# Antibody mutations at the interface with PrGVORF18

The starting design is an antibody Fv, made of heavy (HC) and light (LC) variable domains, modeled against the Betabaculovirus protein PrGVORF18. All structures and binding effects here are computed, not measured.

Target sequence: MLSLSINVQNNIIPILYVNDKIYFGLTEIQEYFNLTYNNCYIDSFKCGDIVNETTKFDNNKLFITETGLVLLLERKNIHYNCYWFIISIAKNVINSFNNNENNTCDDDAVISILKTIDDNVKIIKDYVTVMPV

Starting design: VH: EVQLQESGPSLVKPSQTLSLTCSVTGDSITSNAWSWIRKFPGNKLEYMGYIDQSGGTFYHPSLKSRISITRDTSKNQHYLQLSSVTTEDTATYYCANQFLSYWGEGTLVTVSA VL: DIVLTQSPATLSVTPGDSVSLSCRASQSISIYLHWYQQKSHESPRLLIKYINVLESGIPSRFSGSGSGTDFTLSINSVETEDFGMYFCQQSSNEALTFGGGTKLEIK

Computed backbone of the complex, before any changes:
Amino acid sequence: MLSLSINVQNNIIPILYVNDKIYFGLTEIQEYFNLTYNNCYIDSFKCGDIVNETTKFDNNKLFITETGLVLLLERKNIHYNCYWFIISIAKNVINSFNNNENNTCDDDAVISILKTIDDNVKIIKDYVTVMPV
Amino acid sequence: EVQLQESGPSLVKPSQTLSLTCSVTGDSITSNAWSWIRKFPGNKLEYMGYIDQSGGTFYHPSLKSRISITRDTSKNQHYLQLSSVTTEDTATYYCANQFLSYWGEGTLVTVSA
Amino acid sequence: DIVLTQSPATLSVTPGDSVSLSCRASQSISIYLHWYQQKSHESPRLLIKYINVLESGIPSRFSGSGSGTDFTLSINSVETEDFGMYFCQQSSNEALTFGGGTKLEIK
Repeated sequence: MLSLSINVQNNIIPILYVNDKIYFGLTEIQEYFNLTYNNCYIDSFKCGDIVNETTKFDNNKLFITETGLVLLLERKNIHYNCYWFIISIAKNVINSFNNNENNTCDDDAVISILKTIDDNVKIIKDYVTVMPV
Repeated sequence: EVQLQESGPSLVKPSQTLSLTCSVTGDSITSNAWSWIRKFPGNKLEYMGYIDQSGGTFYHPSLKSRISITRDTSKNQHYLQLSSVTTEDTATYYCANQFLSYWGEGTLVTVSA
Repeated sequence: DIVLTQSPATLSVTPGDSVSLSCRASQSISIYLHWYQQKSHESPRLLIKYINVLESGIPSRFSGSGSGTDFTLSINSVETEDFGMYFCQQSSNEALTFGGGTKLEIK
């Protein structure tokens, strides 16, 4: 299990990677895209139902899968070019952690991930901070 | 209900420009992104490109030098232009929404001398 | 370009049979695989999006599965209205591509 956050222009979006699935903080996604609260949420789960170990998140905090995210944004008619970078950064960060075979969140691992992000997504260096949980 | 309808000439000569119109009813074209797709004889589908809500475009690399997608918001229409056509551009042309979840009826364009 | 390879090219079945159609991607496309049906003289119809999400109005006998590069469309108990062409389509990048299609026909 990996737990991290990305900061996109002062919007901090927490991310969980569990059993080869990516989960995004639902409230933070809604805030970033300015979505109304009264929506029915497909493919969203409580943090306590996703992970069996202690995290910094409340067990009742809702997370949404990649599928749930794209379905939500499609329903709001948001084109993928407005959100693809969030998914791409999350995947690149997760792949960098997994490829290092170092499942620790030390300073050297964070620096390596940030360099990988810079190399793969050249437009985002000033926008995104990867933070260990 | 949103409806899409393609229109334009059914016959185009080689080396000319193919020009098609997608007319949208039931929604404003600035509320969505819109795509063009074509189907060749033999059931091969090819994605051609899109125009987004801001008027920005994407063109499939295989067509990049020949394709133009534009819009007229006052007429609620999108336009496809494909230059320097050959008989290999003979196809049924469709417009669709950005998610390819609803499509126009399609229009057959034959390129023949 | 991401190449989608569909197999078989033609599938002959009797109504009531259950069938599986294969789509294989030349590289990982994550969840971004969709399935379309096209009958003669009709526009393509979206059946399934994001591997396994049924589009509204699509019968539950249609289902999708797979991950990464290998995907399957399943039709449980084929009905006479199901005969036609089936295409997979990927949206993992802006250069969308379609598979070559599988023709489902009556035996």

Numbering runs sequentially along each chain rather than by an antibody scheme. Residues marked HC or LC belong to the binder, and unmarked ones to the target. The heavy chain sits mainly on the Asn77–His79 loop and neighboring Asn81. The light chain covers a helical face formed by Glu66, Thr67, Val70, Leu71 and Glu74, and also reaches Lys91. Each trial mutates the current lead, initially the starting design.

Trial 1. Leucine goes in place of HC Ser31, whose backbone hydrogen-bonds to Asn77, and lysine in place of LC Tyr32, which hydrogen-bonds to Glu66 and rests against it and Val70. In silico, affinity declines sharply relative to the current lead. No reliable pose emerges, so neither mutation can be singled out.

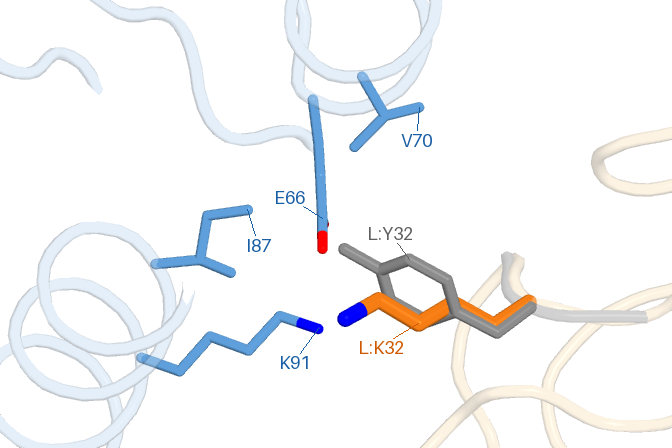
Lysine in place of LC Tyr32, overlaid on the earlier pose near Glu66 and Val70, with the old side chain gray, the new one orange and target residues blue. Dashes in these pictures mark polar contacts in a single prediction; some don't hold up in repeat predictions, and the text doesn't count them.

Trial 2. The variant has tyrosine in place of LC Ser30, a hydrogen-bond partner of Lys91, and glycine in place of LC Tyr50, which covers Val70, Leu71 and Glu74 and hydrogen-bonds to the last. The prediction classes it as strongly affinity-reducing. Its placement is uncertain, but glycine plausibly leaves the helix's nonpolar patch uncovered.

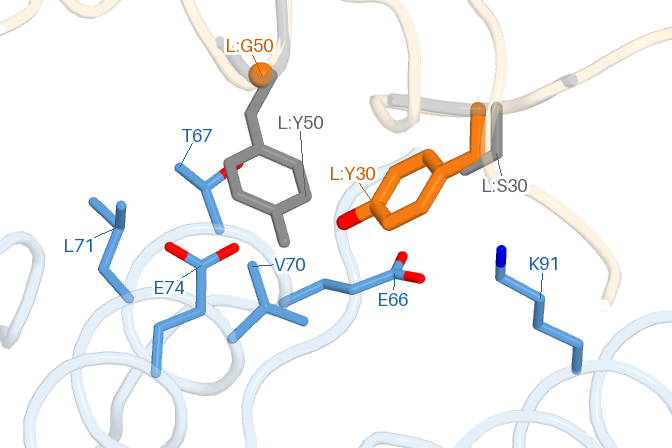
Glycine in place of LC Tyr50 and tyrosine in place of LC Ser30, overlaid on the earlier pose near Val70, Leu71, Glu74 and Lys91.

Trial 3. Serine goes in place of HC Gln98, which hydrogen-bonds to Asn77 and lies against His79, and proline in place of LC Glu94, which grazes Tyr80. The pair strengthens predicted binding and becomes the current lead. Serine keeps the His79 contact but loses the hydrogen bond, while proline still grazes Tyr80. These contacts do not explain the gain.

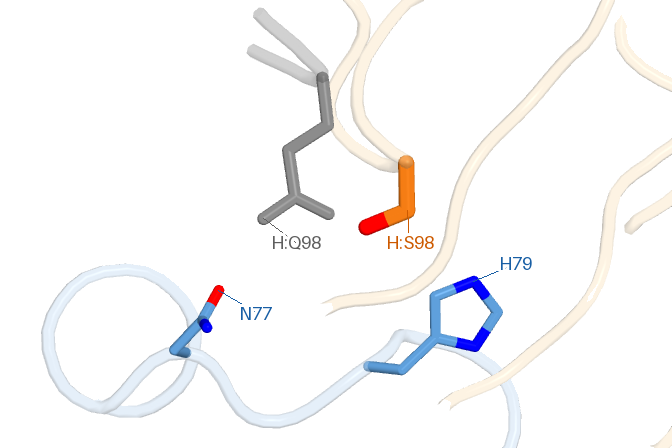
Serine in place of HC Gln98, with Asn77 and His79.

Trial 4. This trial puts asparagine in place of HC Ser31, aspartate in place of HC Tyr50 and phenylalanine in place of LC Ser92. The tyrosine lies against His79, while the serines only brush Asn77 and Tyr80, respectively. The modeled complex suggests looser binding. Aspartate merely skims His79 and Tyr80, asparagine Asn77, and phenylalanine Lys91. Losing the aromatic ring against His79 is a likely cost.

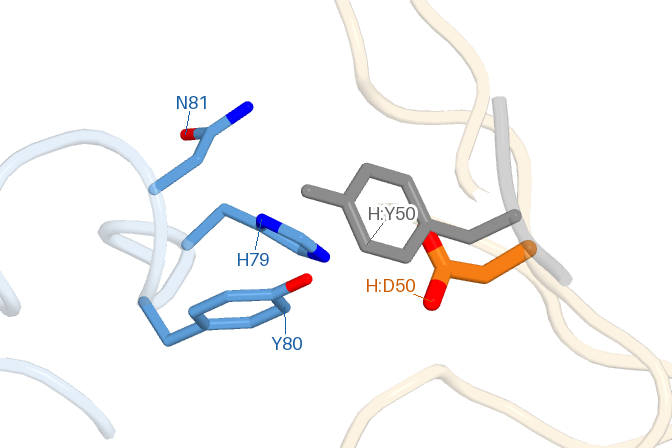
Aspartate in place of HC Tyr50, with His79, Tyr80 and Asn81.

Trial 5. Methionine goes in place of HC Tyr50, beside His79, and leucine in place of HC Phe99, which presses against Glu74 and Asn77. The takeaway is that predicted binding deteriorates greatly. Methionine finds no stable contact, leucine retains only Glu74, and HC Asp52 loses its hydrogen bond to Asn81. Removing both rings probably leaves the loop poorly supported.

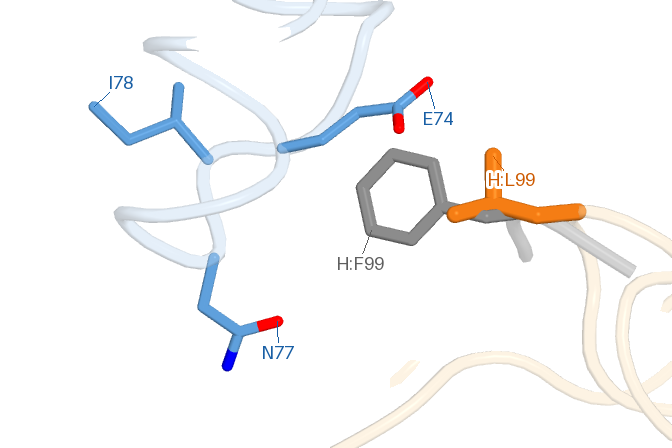
Leucine in place of HC Phe99, with Glu74, Asn77 and Ile78.

Trial 6. Phenylalanine goes in place of LC Tyr32, the partner of Glu66 and Val70, and alanine in place of LC Asn93, which has no lasting contact. Computed affinity falls below that of the current lead. Phenylalanine meets Val70, Tyr80 and Ile87, LC Ile31 gains Val70, and alanine stays clear of the target. The Glu66 hydrogen bond may be missed because the bulky ring remains without its hydroxyl.

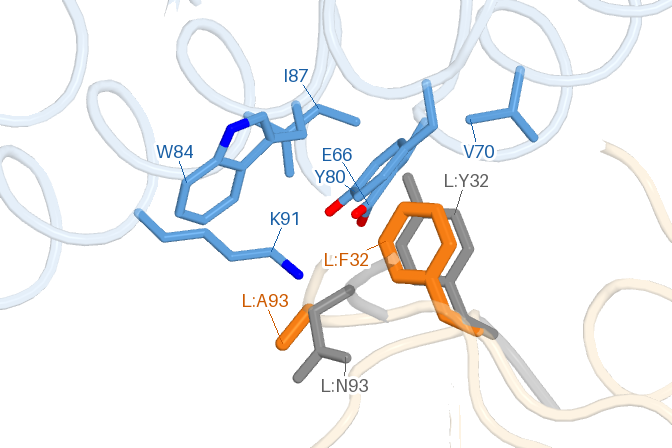
Phenylalanine in place of LC Tyr32 and alanine in place of LC Asn93, with Glu66, Val70, Tyr80 and Ile87.

Trial 7. The mutations are asparagine in place of HC Ser98, histidine in place of HC Phe99 and isoleucine in place of LC Val53. The old residues contact His79, Glu74 with Asn77, and Leu71, respectively. The combination is classed as affinity-reducing in the model. Asparagine adds a hydrogen bond to His79, and HC Tyr50 takes over the Asn81 bond from HC Asp52. However, histidine keeps only Glu74 and isoleucine leaves Leu71, so lost packing may outweigh the added bond.

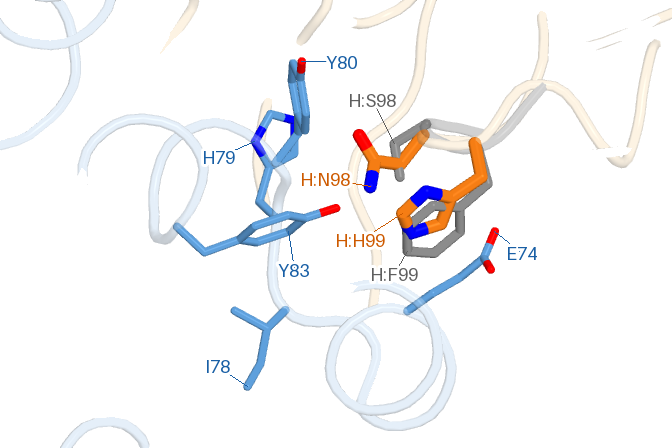
Histidine in place of HC Phe99 and asparagine in place of HC Ser98, with the old binder overlaid on the new pose near Glu74 and His79.

Trial 8. Leucine goes in place of HC Tyr50, methionine in place of LC Tyr32 and tryptophan in place of LC Ser91. The first tyrosine touches His79, the second Glu66 and Val70, and the serine grazes Tyr80. Together the mutations weaken predicted binding. Leucine keeps His79, methionine moves to Tyr80, and tryptophan meets both. Fresh contacts from HC Phe99 to His79 and LC Pro94 to Asn81 apparently fail to offset the losses, which include HC Ala33 against His79 and the hydrogen bonds to Glu66 and Asn81.

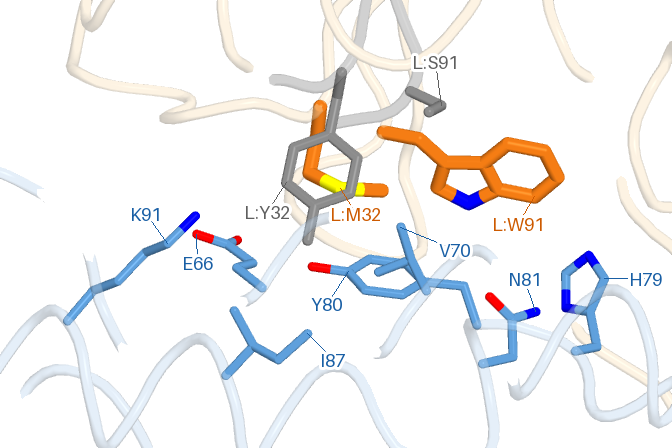
Methionine in place of LC Tyr32 and tryptophan in place of LC Ser91, with Glu66, Val70, His79 and Tyr80.

Trial 9. The variant carries asparagine in place of HC Ser98, beside His79, leucine in place of LC Pro94, at the edge of Tyr80, and asparagine in place of LC Lys49. This framework lysine rests on Leu71 and forms a salt bridge with Glu74. The model suggests much looser binding. The His79 contact persists and leucine settles against Tyr80, but LC Asn49 hardly reaches the helix and LC Tyr32 loses Val70. The missing charge pair is a plausible cause.

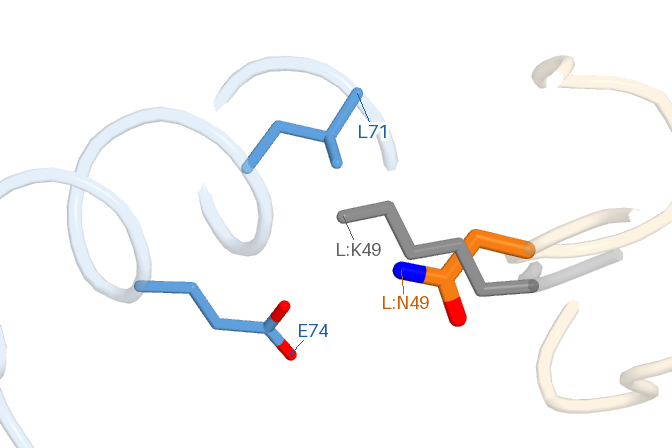
Asparagine in place of LC Lys49, with Leu71 and Glu74.

Trial 10. Tyrosine goes in place of HC Asn32, which brushes Asn77, and arginine in place of LC Tyr50, which covers Val70 and Leu71 and hydrogen-bonds to Glu74. Predicted binding deteriorates severely. The variant has no dependable pose. Arginine could in principle pair with Glu74, but its charge may suit the nonpolar patch poorly.

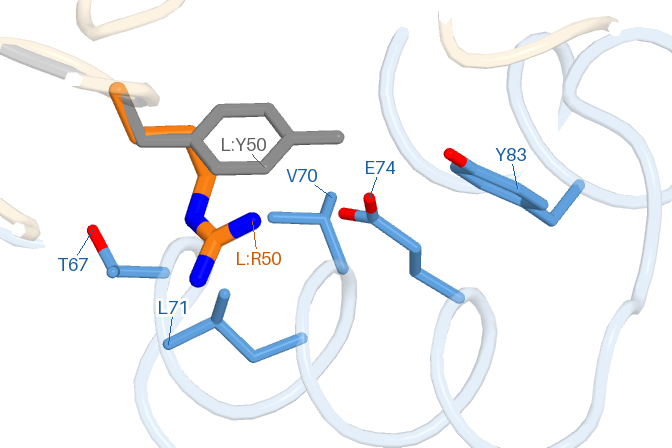
Arginine in place of LC Tyr50, overlaid on the earlier pose near Val70, Leu71 and Glu74.

Trial 11. Histidine goes in place of HC Phe99, which contacts Glu74 and Asn77, and arginine in place of LC Ser91, which skims Tyr80. In silico, affinity declines relative to the current lead. Arginine forms a salt bridge with Glu74 and lies along Tyr80, while histidine again keeps only Glu74. The new charge pair may not repay the cost of a smaller, more polar ring and of burying arginine.

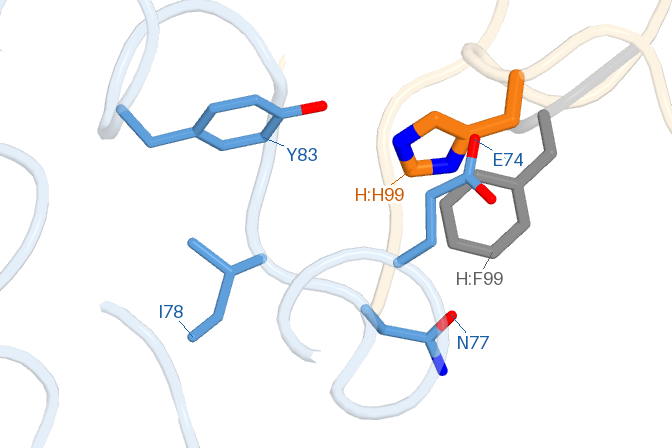
Histidine in place of HC Phe99, with Glu74, Asn77 and Ile78.

Trial 12. Tyrosine goes in place of HC Phe99, the neighbor of Glu74 and Asn77, and valine in place of both LC Tyr32 and LC Tyr50. These tyrosines cover Val70 and hydrogen-bond to Glu66 and Glu74, respectively, with the second also touching Leu71. The set is predicted to be affinity-enhancing and becomes the current lead. The pose shifts, and HC Tyr99 hydrogen-bonds to the backbone of Glu74 and Ile78 while resting against Glu74 and Tyr80. LC Val32 meets Tyr80 and Tyr83, and LC Val50 covers Thr67, Val70 and Leu71. HC Tyr50 gains Trp84, LC Ile31 gains Val70, and LC His34 hydrogen-bonds to Tyr80, although HC Asp52 releases Asn81. The compact valines may permit a closer fit that the new hydroxyl anchors, but no mutation is tested alone.

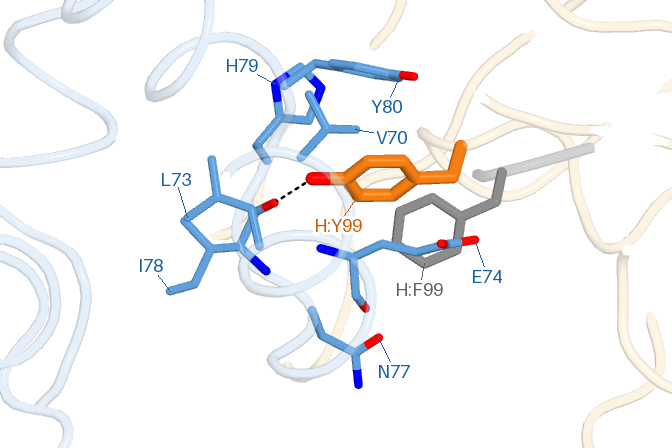
Tyrosine in place of HC Phe99, with Glu74, Ile78 and Tyr80.

Trial 13. Glutamate goes in place of both HC Tyr50, which touches His79 and Trp84, and HC Tyr99, which bonds to the Glu74 and Ile78 backbone. The pair greatly weakens predicted binding. No trustworthy pose is found. Likely liabilities are the loss of two rings and the added negative charge near Glu74.

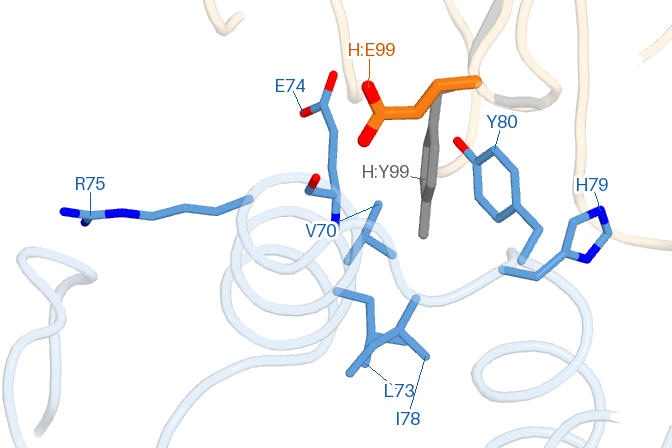
Glutamate in place of HC Tyr99, overlaid on the earlier pose near Glu74, Ile78 and Tyr80.

Trial 14. Proline goes in place of HC Ala33, which sits against His79, and aspartate in place of HC Ser54, which makes no consistent contact. The modeled complex points to far looser binding. Proline retains His79 and aspartate remains unengaged. HC Gln53 loses its hydrogen bond to the Asn77 backbone, while HC Asn32 gains one to Asn77. This exchange does little to explain so large a drop.

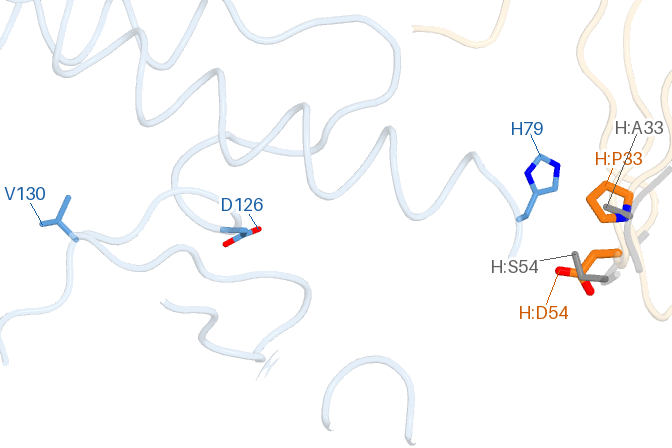
Aspartate in place of HC Ser54 and proline in place of HC Ala33, with His79, Asp126 and Val130.

Trial 15. Asparagine goes in place of HC Ser98, histidine in place of HC Tyr99 and arginine in place of LC Ser91. HC Ser98 grazes His79 and Tyr80, HC Tyr99 engages Glu74, Ile78 and Tyr80, and LC Ser91 touches Tyr80 and hydrogen-bonds to Trp84 through its backbone. Predicted binding deteriorates markedly. Asparagine only brushes His79, arginine adds packing against Trp84, and histidine trades the Glu74 backbone bond for one to Tyr80. Despite gains at Val70, Asn77 and Thr129, HC Ala33 loses His79, HC Tyr50 loses Trp84, and LC Ser30 loses a hydrogen bond to Glu66. The enlarged side chains at the two serine positions may unsettle the fit.

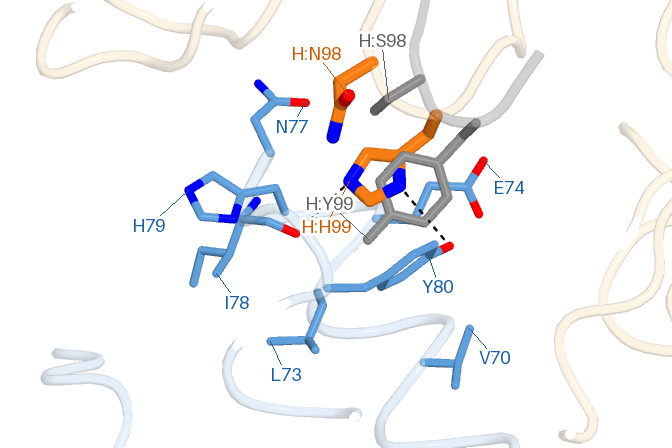
Histidine in place of HC Tyr99 and asparagine in place of HC Ser98, with Glu74, Ile78, His79 and Tyr80.

Trial 16. Methionine goes in place of HC Tyr50, against His79 and Trp84, and leucine in place of LC Ile31, against Glu66, Thr67 and Val70. Computed affinity drops far below that of the current lead. Methionine loses Trp84, leucine loses Val70, and LC His34 no longer bonds to Tyr80, though HC Tyr99 gains a bond to the Leu73 backbone. Side-chain shape seems to matter here as well as hydrophobicity.

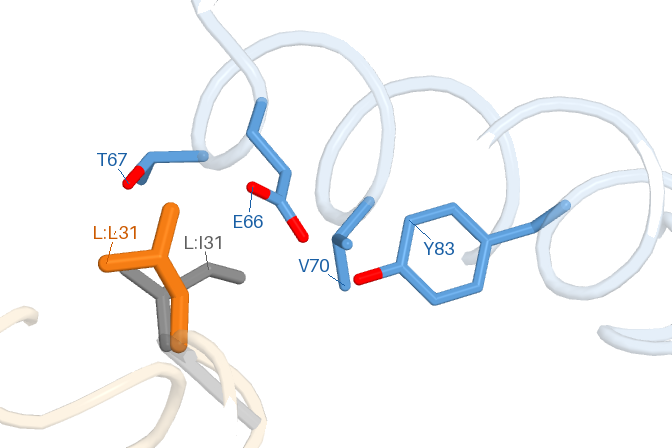
Leucine in place of LC Ile31, with Glu66, Thr67 and Val70.

Trial 17. Threonine goes in place of HC Ala33, beside His79, with tyrosine in place of LC Ser92 and serine in place of LC Leu96, two residues that graze Trp84. The prediction classes the set as strongly affinity-reducing. Threonine keeps His79, tyrosine lies against Trp84, and serine disengages. The pose shifts, separating HC Tyr50 from Trp84, LC Ile31 from Val70 and LC His34 from Tyr80. The added bulk may displace the binder.

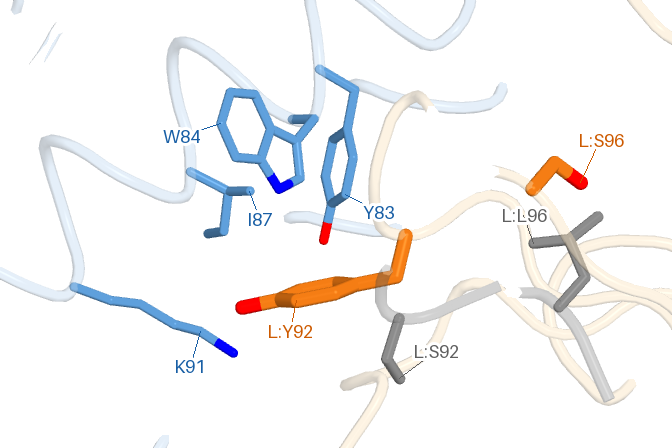
Tyrosine in place of LC Ser92 and serine in place of LC Leu96, with Tyr83, Trp84 and Ile87.

The best design overall comes from trial 12 and carries HC Ser98, HC Tyr99, LC Val32, LC Val50 and LC Pro94. Its interface is modeled with confidence, and its predicted binding is far stronger than that of the starting design.

Final design: VH: EVQLQESGPSLVKPSQTLSLTCSVTGDSITSNAWSWIRKFPGNKLEYMGYIDQSGGTFYHPSLKSRISITRDTSKNQHYLQLSSVTTEDTATYYCANSYLSYWGEGTLVTVSA VL: DIVLTQSPATLSVTPGDSVSLSCRASQSISIVLHWYQQKSHESPRLLIKVINVLESGIPSRFSGSGSGTDFTLSINSVETEDFGMYFCQQSSNPALTFGGGTKLEIK

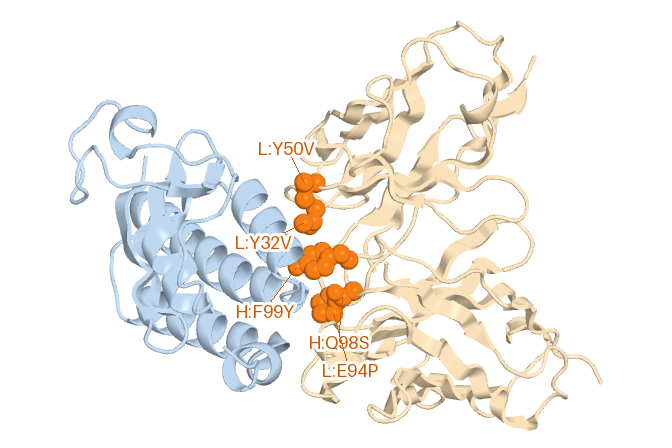
The whole final complex, with the target pale blue, the binder pale orange and the side chains that differ from the start as orange spheres.

Because every trial combines mutations, preferences at single positions remain inferences. On the helical face, the predictions favor compact, branched nonpolar side chains over Thr67, Val70 and Leu71, supplied by LC Ile31, LC Val50 and LC Val53. Polar partners flank this patch: LC Lys49 pairs with Glu74, and LC Ser30 hydrogen-bonds to Glu66 and Lys91.

Around the loop and the following helix, they favor tyrosine at HC 99, which offers both a ring and hydrogen bonding to the target backbone, and at HC 50, which spans His79 and Trp84. HC Gln53 bonds to the Asn77 backbone, LC His34 bonds to Tyr80, and LC Val32 fits against Tyr80 and Tyr83. Small residues are preferred at HC 33, HC 98, LC 91 and LC 92.

The predictions argue against replacing either of those heavy-chain tyrosines, removing the charge of LC Lys49, placing glycine or arginine at LC 50, or adding acidic groups near Glu74, which LC Glu55 already approaches. They favor a well-fitting interface as a whole over any single added hydrogen bond or salt bridge.